# Shaping an antibody interface against the phage 82 protein ybcO

The target was the putative nuclease ybcO of Enterobacteria phage 82: MADLRKAARGRECQVRIPGVCNGNPETSVLAHIRLTGLCGTGTKPPDLIATIACSACHDEIDRRTHFVDAGYAKECALEGMARTQVIWLKEGVIKA

The starting binder was an antibody Fv: VH: QVQLVESGGGVVQPGRSLRLSCAASGFTFSSYDMHWVRQAPGKGLEWVAVIWFGFGEKYSVDSVKGRFTISRDNSKNTLFLQMNSLRAEDTAVYYCAKVFREGGRQYAMDVWGQGTTVTVSS VL: QSVLTQPPSVSAAPGQKVTISCSGSSSKDLYLYFSWYQQLPGTAPKLLIYDNNKRASGIPDRFSGSKSGTSTTLGITGLQTGDEADYYCGTIYPRKHSYVFGGGTKLTVL

Predicted structure:
Amino acid sequence: MADLRKAARGRECQVRIPGVCNGNPETSVLAHIRLTGLCGTGTKPPDLIATIACSACHDEIDRRTHFVDAGYAKECALEGMARTQVIWLKEGVIKA
Amino acid sequence: QVQLVESGGGVVQPGRSLRLSCAASGFTFSSYDMHWVRQAPGKGLEWVAVIWFGFGEKYSVDSVKGRFTISRDNSKNTLFLQMNSLRAEDTAVYYCAKVFREGGRQYAMDVWGQGTTVTVSS
Amino acid sequence: QSVLTQPPSVSAAPGQKVTISCSGSSSKDLYLYFSWYQQLPGTAPKLLIYDNNKRASGIPDRFSGSKSGTSTTLGITGLQTGDEADYYCGTIYPRKHSYVFGGGTKLTVL
């Protein structure tokens, strides 16, 4: 089983919020996405519901910073997740 | 110490092309987003185009899409604006500008060149 | 329809205070941290204020910025004749991956 958290390290940010993204792959982590109504049962957050994100975009999508509208930040996070999952599929880290 | 110098402006007829250059020094050019901003005579500032550092994503104002192309050569610390199918309304002073950056959080154009003048007239 | 709206002009006497407003069209559309630029006659623009209220290097403290919602304000105290210039607010429009300026405000010091 692939370790998605390790696989995310050193990769380009997939969230890329204008004015926020620092573009430094050394800061990238697997950032989990919190979706109301999907993860409210106290279960572990799935690593598939996550995006490769630089430290600045990670702070923004987790709302530790507020440079852009919260709805827009969530859209960027979801797009980042989609791009991240395409990367995992192309590299055989996951299979559909 | 940080410096931007534009060149390549001139007088041209409508429908012709020009290529603007912006020579950068005093900072790590490849680490910054770069912008072109123009100002028609007696008018305000109009943002024209940006090129992101690293990935090279490019965006421009709707009025120039398909006609103007921003590009950069990081090995030569030079920003470009290729301007095709020029129109009279493109007459302006063209500035290049560097984004002030701190942890990717702030976006202000902290350094501007002196500008290069483009005049499009019959 | 401007994304950022500024008054076309303001005026005041030397030594007085002025404010210049900049109204954004929607908080959903705009980067929430604004900048202000000064353009003296015949010169390139110069950064005055970034992140709503932080002065750029070398800018005296009589220049200040503030924000309320999508509206931002440049304040200038102790007006000098050398402050006669055009002033522009600016920010990112994230969904368009673009930058936007207000229409500019001409300050006259009488």

The site centered on two target loops. The heavy chain covered much of the stretch from Glu12 to Gly23, while the light chain shared Pro18 and Gly19 and reached across the Phe67 loop to helical Tyr72 and Glu75.

All structures, and all judgments of stronger or weaker binding, were computed rather than measured. Binder residues are marked heavy or light and numbered sequentially along each chain; unmarked residues are the target's. Each mutant was built on the template, the best design so far, and its edits were carried forward only if it improved.

## Heavy CDR-H2 and the CDR3 loops

In silico, the affinity of the heavy G54Y and F55G mutant declined relative to the template. The aromatic ring effectively moved back one position. Heavy Phe55 had lain against Glu12 and Arg16, whereas heavy Tyr54 met Glu12, Cys21 and Gly23, and heavy Gly55 offered only a backbone hydrogen bond to Glu12. Farther away, light Leu32 lost its backbone bond to Phe67.

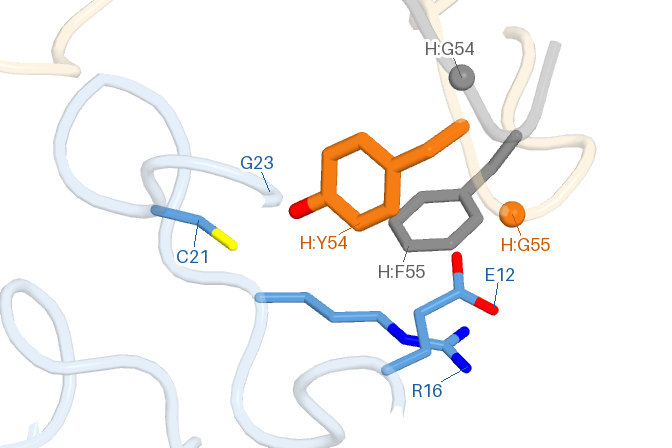
Heavy G54Y and F55G are shown with old side chains in gray, new ones in orange, and target Glu12, Arg16, Cys21 and Gly23 in blue. Here and below, any dashes link polar atoms that lie close in one sampled model; only those that persist from model to model count as bonds in the text.

Heavy W52N and E57W with light P94I made the binder stick far less tightly in the prediction. The edits removed the indole resting on Pro18, the carboxylate paired with Arg16 and the proline against Val68 and Tyr72. No reliable binding geometry emerged, and no single edit could be blamed.

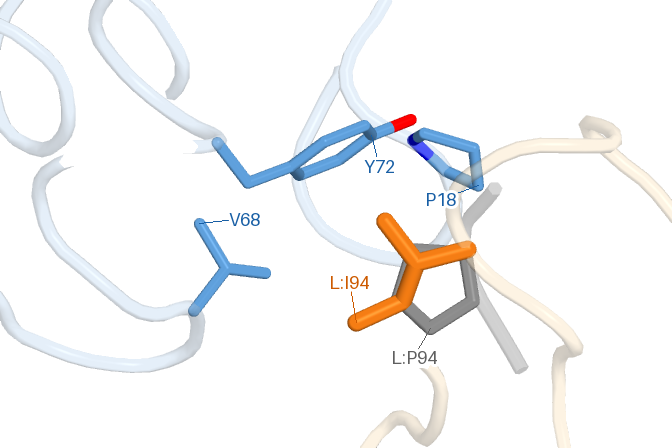
Light P94I is shown near target Pro18, Val68 and Tyr72.

Swapping in heavy F55Y and Y107S gave a weaker predicted binder. The antibody docked differently, with heavy Tyr55 against Arg83 and Val86 and hydrogen-bonded to the Arg83 backbone. The small heavy Ser107 did not replace the tyrosine's contact with Gly19.

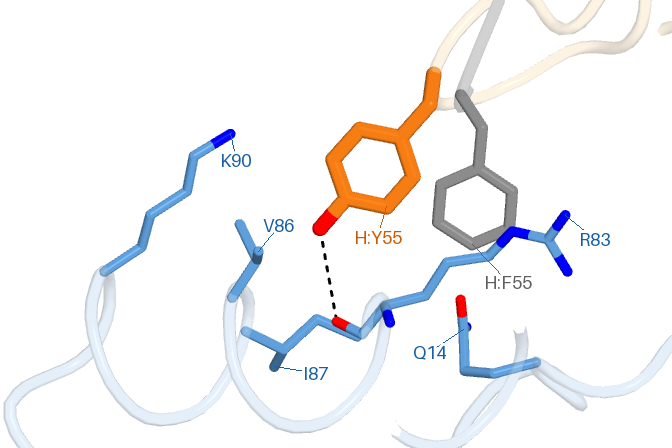
Heavy F55Y appears near target Arg83 and Val86, with the old binder overlaid on the new pose.

For heavy F53E, G104Y and R105F, the computed outcome was a large loss. Heavy Phe53 had touched Gly23, and heavy Arg105 had touched Phe67. Heavy Gly104 had just grazed the stretch from Gly19 to Asn22, so a tyrosine may have crowded that loop, but the mutant's placement was too uncertain to tell.

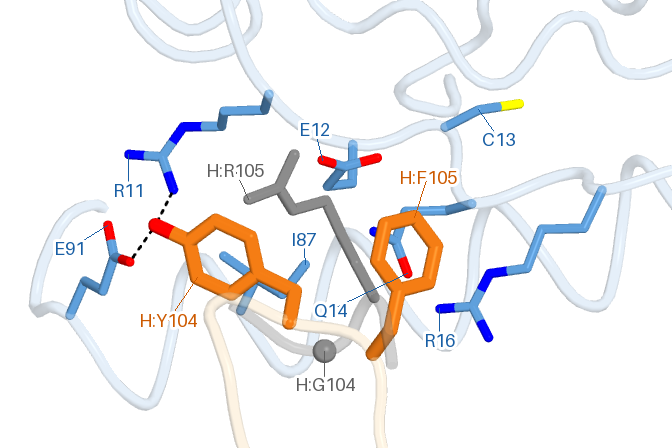
Heavy G104Y and R105F appear near target Glu12, Gln14 and Arg16, with the old binder overlaid on the new pose.

## The light-chain loops and their heavy-chain neighbors

The light L32H and P94V mutant looked like an improvement in the model and became the template. Light His32 kept the backbone pairing with Phe67, added a hydrogen bond to the His66 backbone and reached Val68. Light Val94 let go of Val68 but retained its packing and backbone bond to Tyr72. The two contributions were not separated.

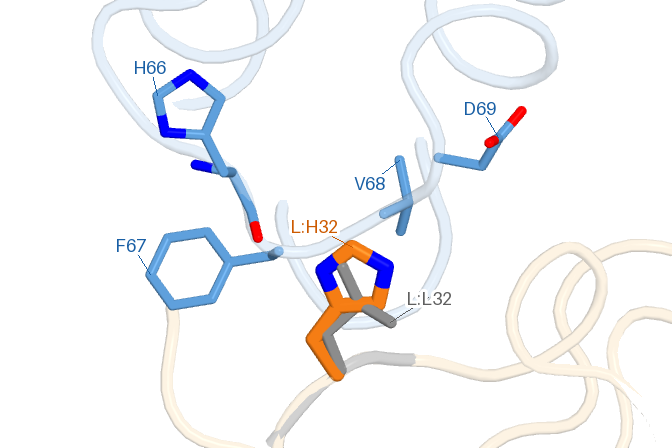
Light L32H is shown beside target His66, Phe67 and Val68.

With heavy G104N and light I92Y and R95V, predicted affinity fell steeply. In a different pose, heavy Asn104 lay against Tyr72, Cys76 and Glu79. Neither new light residue held the target, so light position 92 gave up Pro18, and light position 95 gave up Tyr72 and the Glu75 salt bridge.

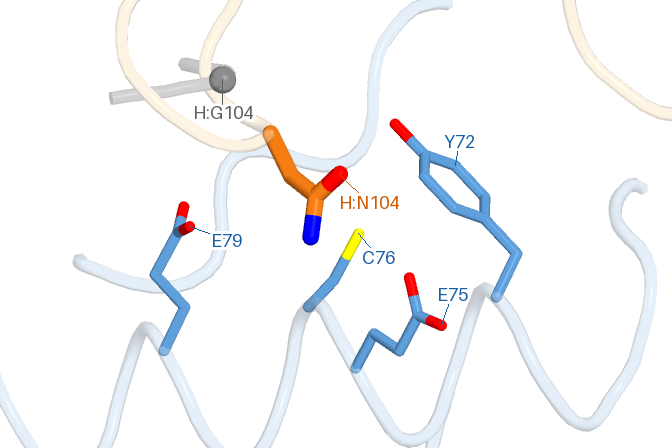
Heavy G104N appears near target Tyr72, Cys76 and Glu79, with the old binder overlaid on the new pose.

Heavy F53N and F55N with light I92V loosened the modelled grip. The phenylalanines had covered Asn22, Gly23, Glu12 and Arg16, which the smaller, polar asparagines only brushed. Light Val92 still met Pro18, so lost aromatic packing was a plausible cause, although heavy Arg105 also lost a salt bridge to Asp59.

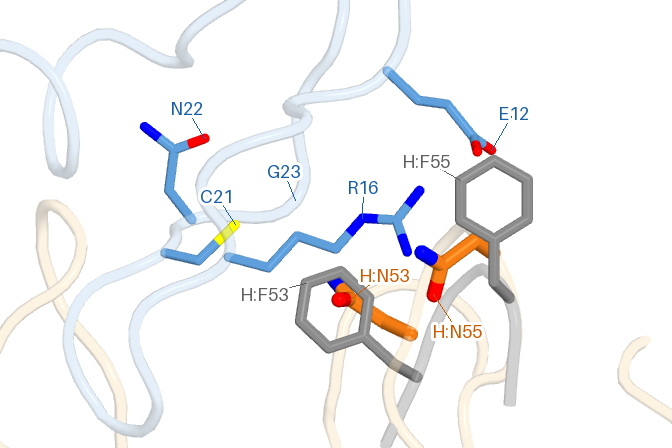
Heavy F53N and F55N are shown near target Glu12, Arg16, Asn22 and Gly23.

Introducing heavy R101D with light Y31V and R95M left a much weaker predicted binder, with no dependable docking. Heavy Arg101 and light Tyr31 had hydrogen-bonded to the backbones of Cys21 and Gly19, respectively, and light Arg95 had paired with Glu75. The replacement side chains lacked those donors and that positive charge.

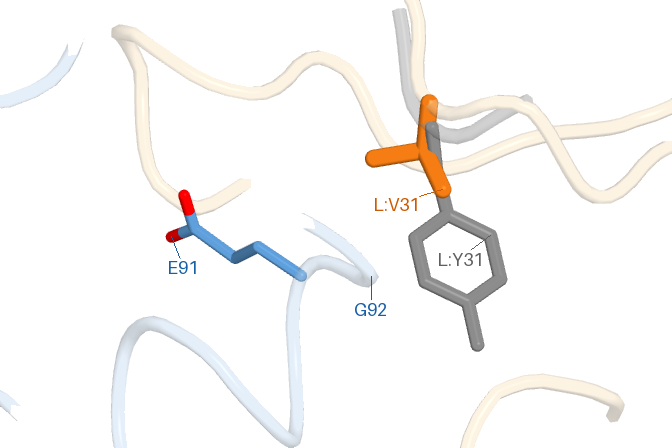
Light Y31V appears near target Glu91 and Gly92, with the old binder overlaid on the new pose.

The predicted result of heavy Y107R with light Y33G and V94I was a large loss. Heavy Tyr107 had rested on Gly19 and light Tyr33 on Phe67, and neither replacement kept a lasting contact. Light Ile94 held Tyr72 and added Val68, apparently too little to compensate.

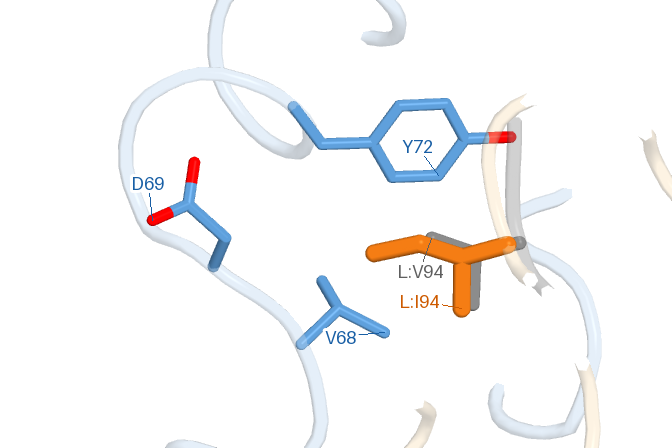
Light V94I is shown beside target Val68, Asp69 and Tyr72.

The mutant with heavy F53R and light Y31W and V94W looked like a wash computationally. Light Trp31 kept the Gly19 hydrogen bond and added Val20, while light Trp94 added Pro18 and Val68. Heavy Arg53 paired with Glu12 but sat near the like-charged Arg16. The pose shifted and heavy Trp52 left Pro18, so gains and costs may have cancelled.

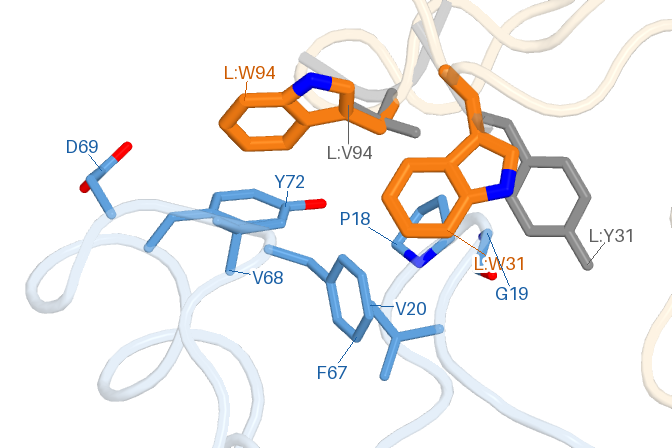
Light Y31W and V94W appear near target Pro18, Gly19, Phe67 and Tyr72, with the old binder overlaid on the new pose.

## Around Pro18 and Gly19

For heavy F55R with light I92F and H97Y, computed affinity declined. Heavy Arg55 formed a salt bridge with Glu12 but brought positive charge close to Arg16, whereas the neutral phenylalanine had rested on both. The new light-chain rings still touched Pro18, while heavy Tyr107 lost Gly19.

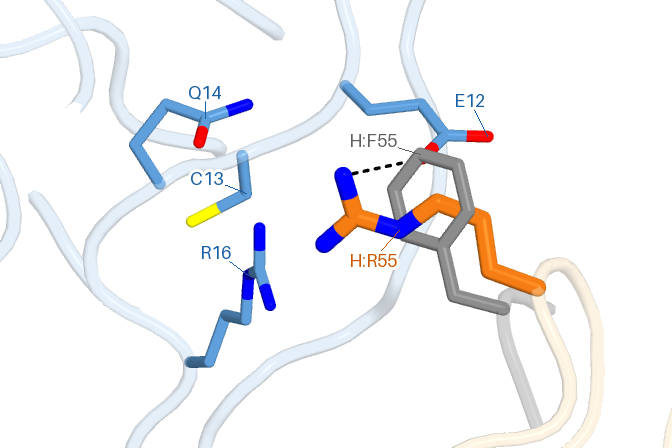
Heavy F55R is shown beside target Glu12 and Arg16.

Heavy Y107I with light H32L and S98A made the binder stick more tightly in the model, and all three entered the template. The restored light Leu32 gave up the His66 bond but kept Phe67 and Val68, suggesting that this bond was dispensable. Neither heavy Ile107 nor light Ala98 made a persistent contact here, and heavy Arg105 gained Gly19 while leaving Ala56 and Asp59. These contacts did not readily explain the gain.

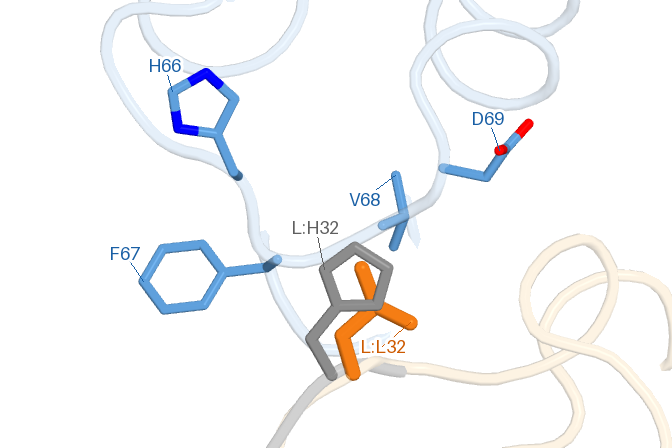
Light H32L is shown beside target His66, Phe67 and Val68.

## Heavy CDR-H2 along the Glu12 loop

With heavy F55N and light H97P swapped in, the mutant was predicted to bind much like the template. Light Pro97 preserved the contact with Pro18. Heavy Asn55 lost Glu12 and Gly23 and only skimmed Arg16, yet the pair of edits carried no evident net cost.

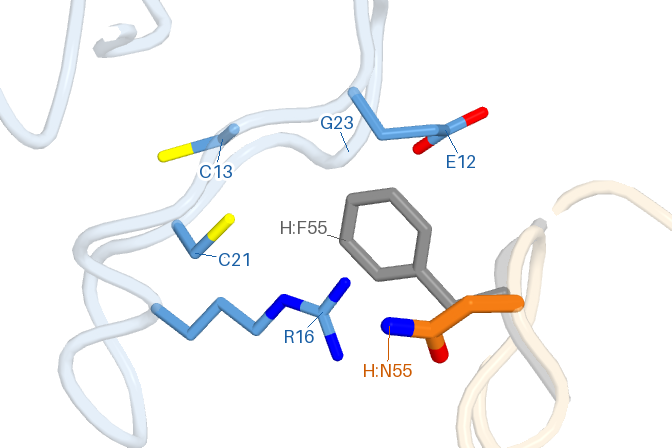
Heavy F55N is shown near target Glu12, Arg16 and Gly23.

The computed outcome for heavy G54Y and E102R with light Y93L was a gain, and this mutant became the template. Heavy Tyr54 settled on Gly23 and Pro25 as heavy Phe53 left Gly23; the other edited residues had no regular target contact before or after. Unlike in the first mutant, the tyrosine now had heavy Phe55 beside it. Aromatic rings pack well on proline, which may have helped, though the edit was never tested alone.

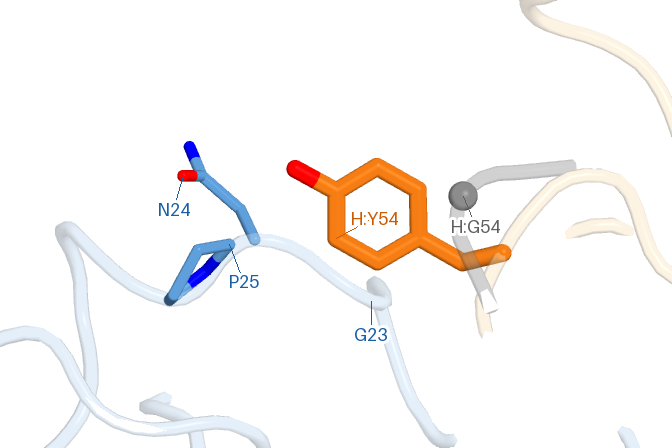
Heavy G54Y is shown beside target Gly23, Asn24 and Pro25.

In silico, the heavy W52R, Y54H and F55S mutant was on par with the template. Heavy Arg52 scarcely reached Pro18, heavy Ser55 lost the phenylalanine's broad contact, and the salt bridge from heavy Glu57 to Arg16 disappeared. Heavy His54 hydrogen-bonded to Glu12 and the Gly23 backbone, perhaps offsetting those losses.

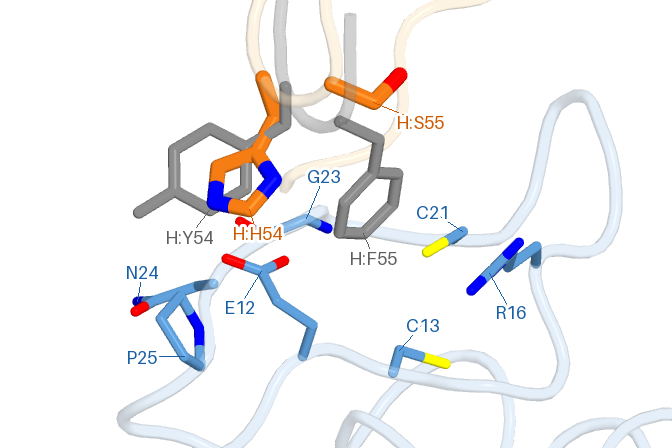
Heavy Y54H and F55S are shown near target Glu12, Arg16, Gly23 and Pro25.

Heavy F55N and R105V made predicted binding far weaker. Heavy Asn55 only grazed Glu12 and Arg16, and heavy Tyr54 slipped off Pro25. Heavy Val105 touched Gly19, Val20 and Phe67, as the arginine had. Since F55N had been tolerated in another combination, either the arginine's length and charge mattered or heavy Phe55 had become more important beside heavy Tyr54.

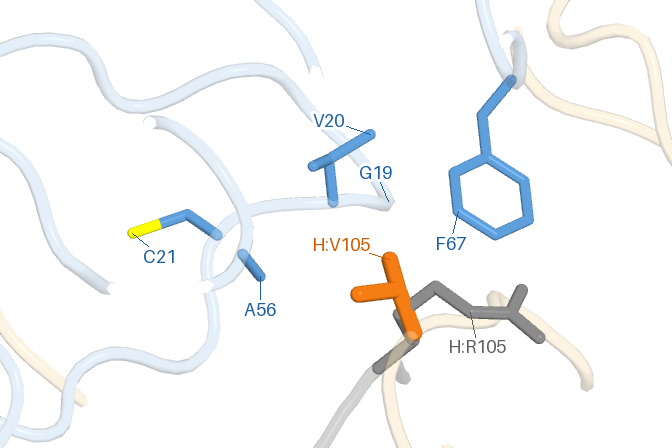
Heavy R105V is shown beside target Gly19, Val20 and Phe67.

## The whole interface

The best design carried heavy G54Y, E102R and Y107I with light Y93L, P94V and S98A. It was predicted to bind far better than the start, through a confidently modelled interface.

Its sequence was: VH: QVQLVESGGGVVQPGRSLRLSCAASGFTFSSYDMHWVRQAPGKGLEWVAVIWFYFGEKYSVDSVKGRFTISRDNSKNTLFLQMNSLRAEDTAVYYCAKVFRRGGRQIAMDVWGQGTTVTVSS VL: QSVLTQPPSVSAAPGQKVTISCSGSSSKDLYLYFSWYQQLPGTAPKLLIYDNNKRASGIPDRFSGSKSGTSTTLGITGLQTGDEADYYCGTILVRKHAYVFGGGTKLTVL

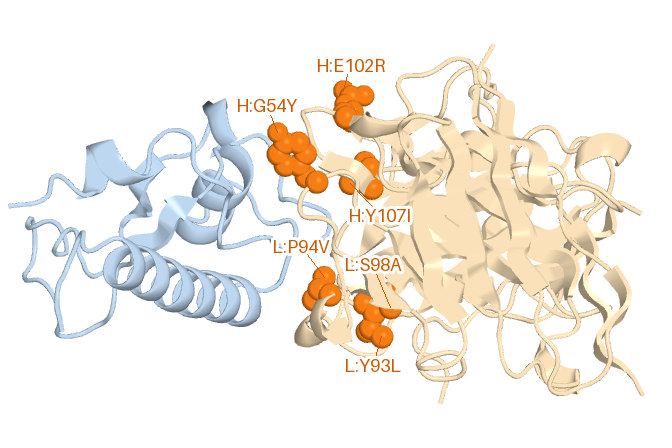
The final complex is shown with the target in pale blue, the binder in pale orange and side chains changed from the start as orange spheres.

On the heavy side, the predictions favored aromatic cover for the Glu12 loop: heavy Trp52 on Arg16 and Pro18, heavy Tyr54 on Gly23 and Pro25, and heavy Phe55 across Glu12, Arg16, Cys21 and Gly23. A more polar arrangement with heavy His54 did about as well. The best design also kept acidic heavy Glu57 opposite Arg16 and the long heavy Arg105 spanning both target loops.

On the light side, they favored rings at positions 31 and 33 against Phe67, with a hydrogen-bond donor at 31 for Gly19. Light Leu32 and Val94 supplied backbone bonds to Phe67 and Tyr72, light Ile92 and His97 flanked Pro18, and basic light Arg95 paired with Glu75.

The predictions disfavored combinations that enlarged heavy Gly104, replaced heavy Arg105 or light Arg95, or stripped the ring from light Tyr31 or Tyr33. Arginines reaching Glu12 brought no net gain, probably because Arg16 lay so close. Every mutant combined edits, so these position-level preferences remained inferences.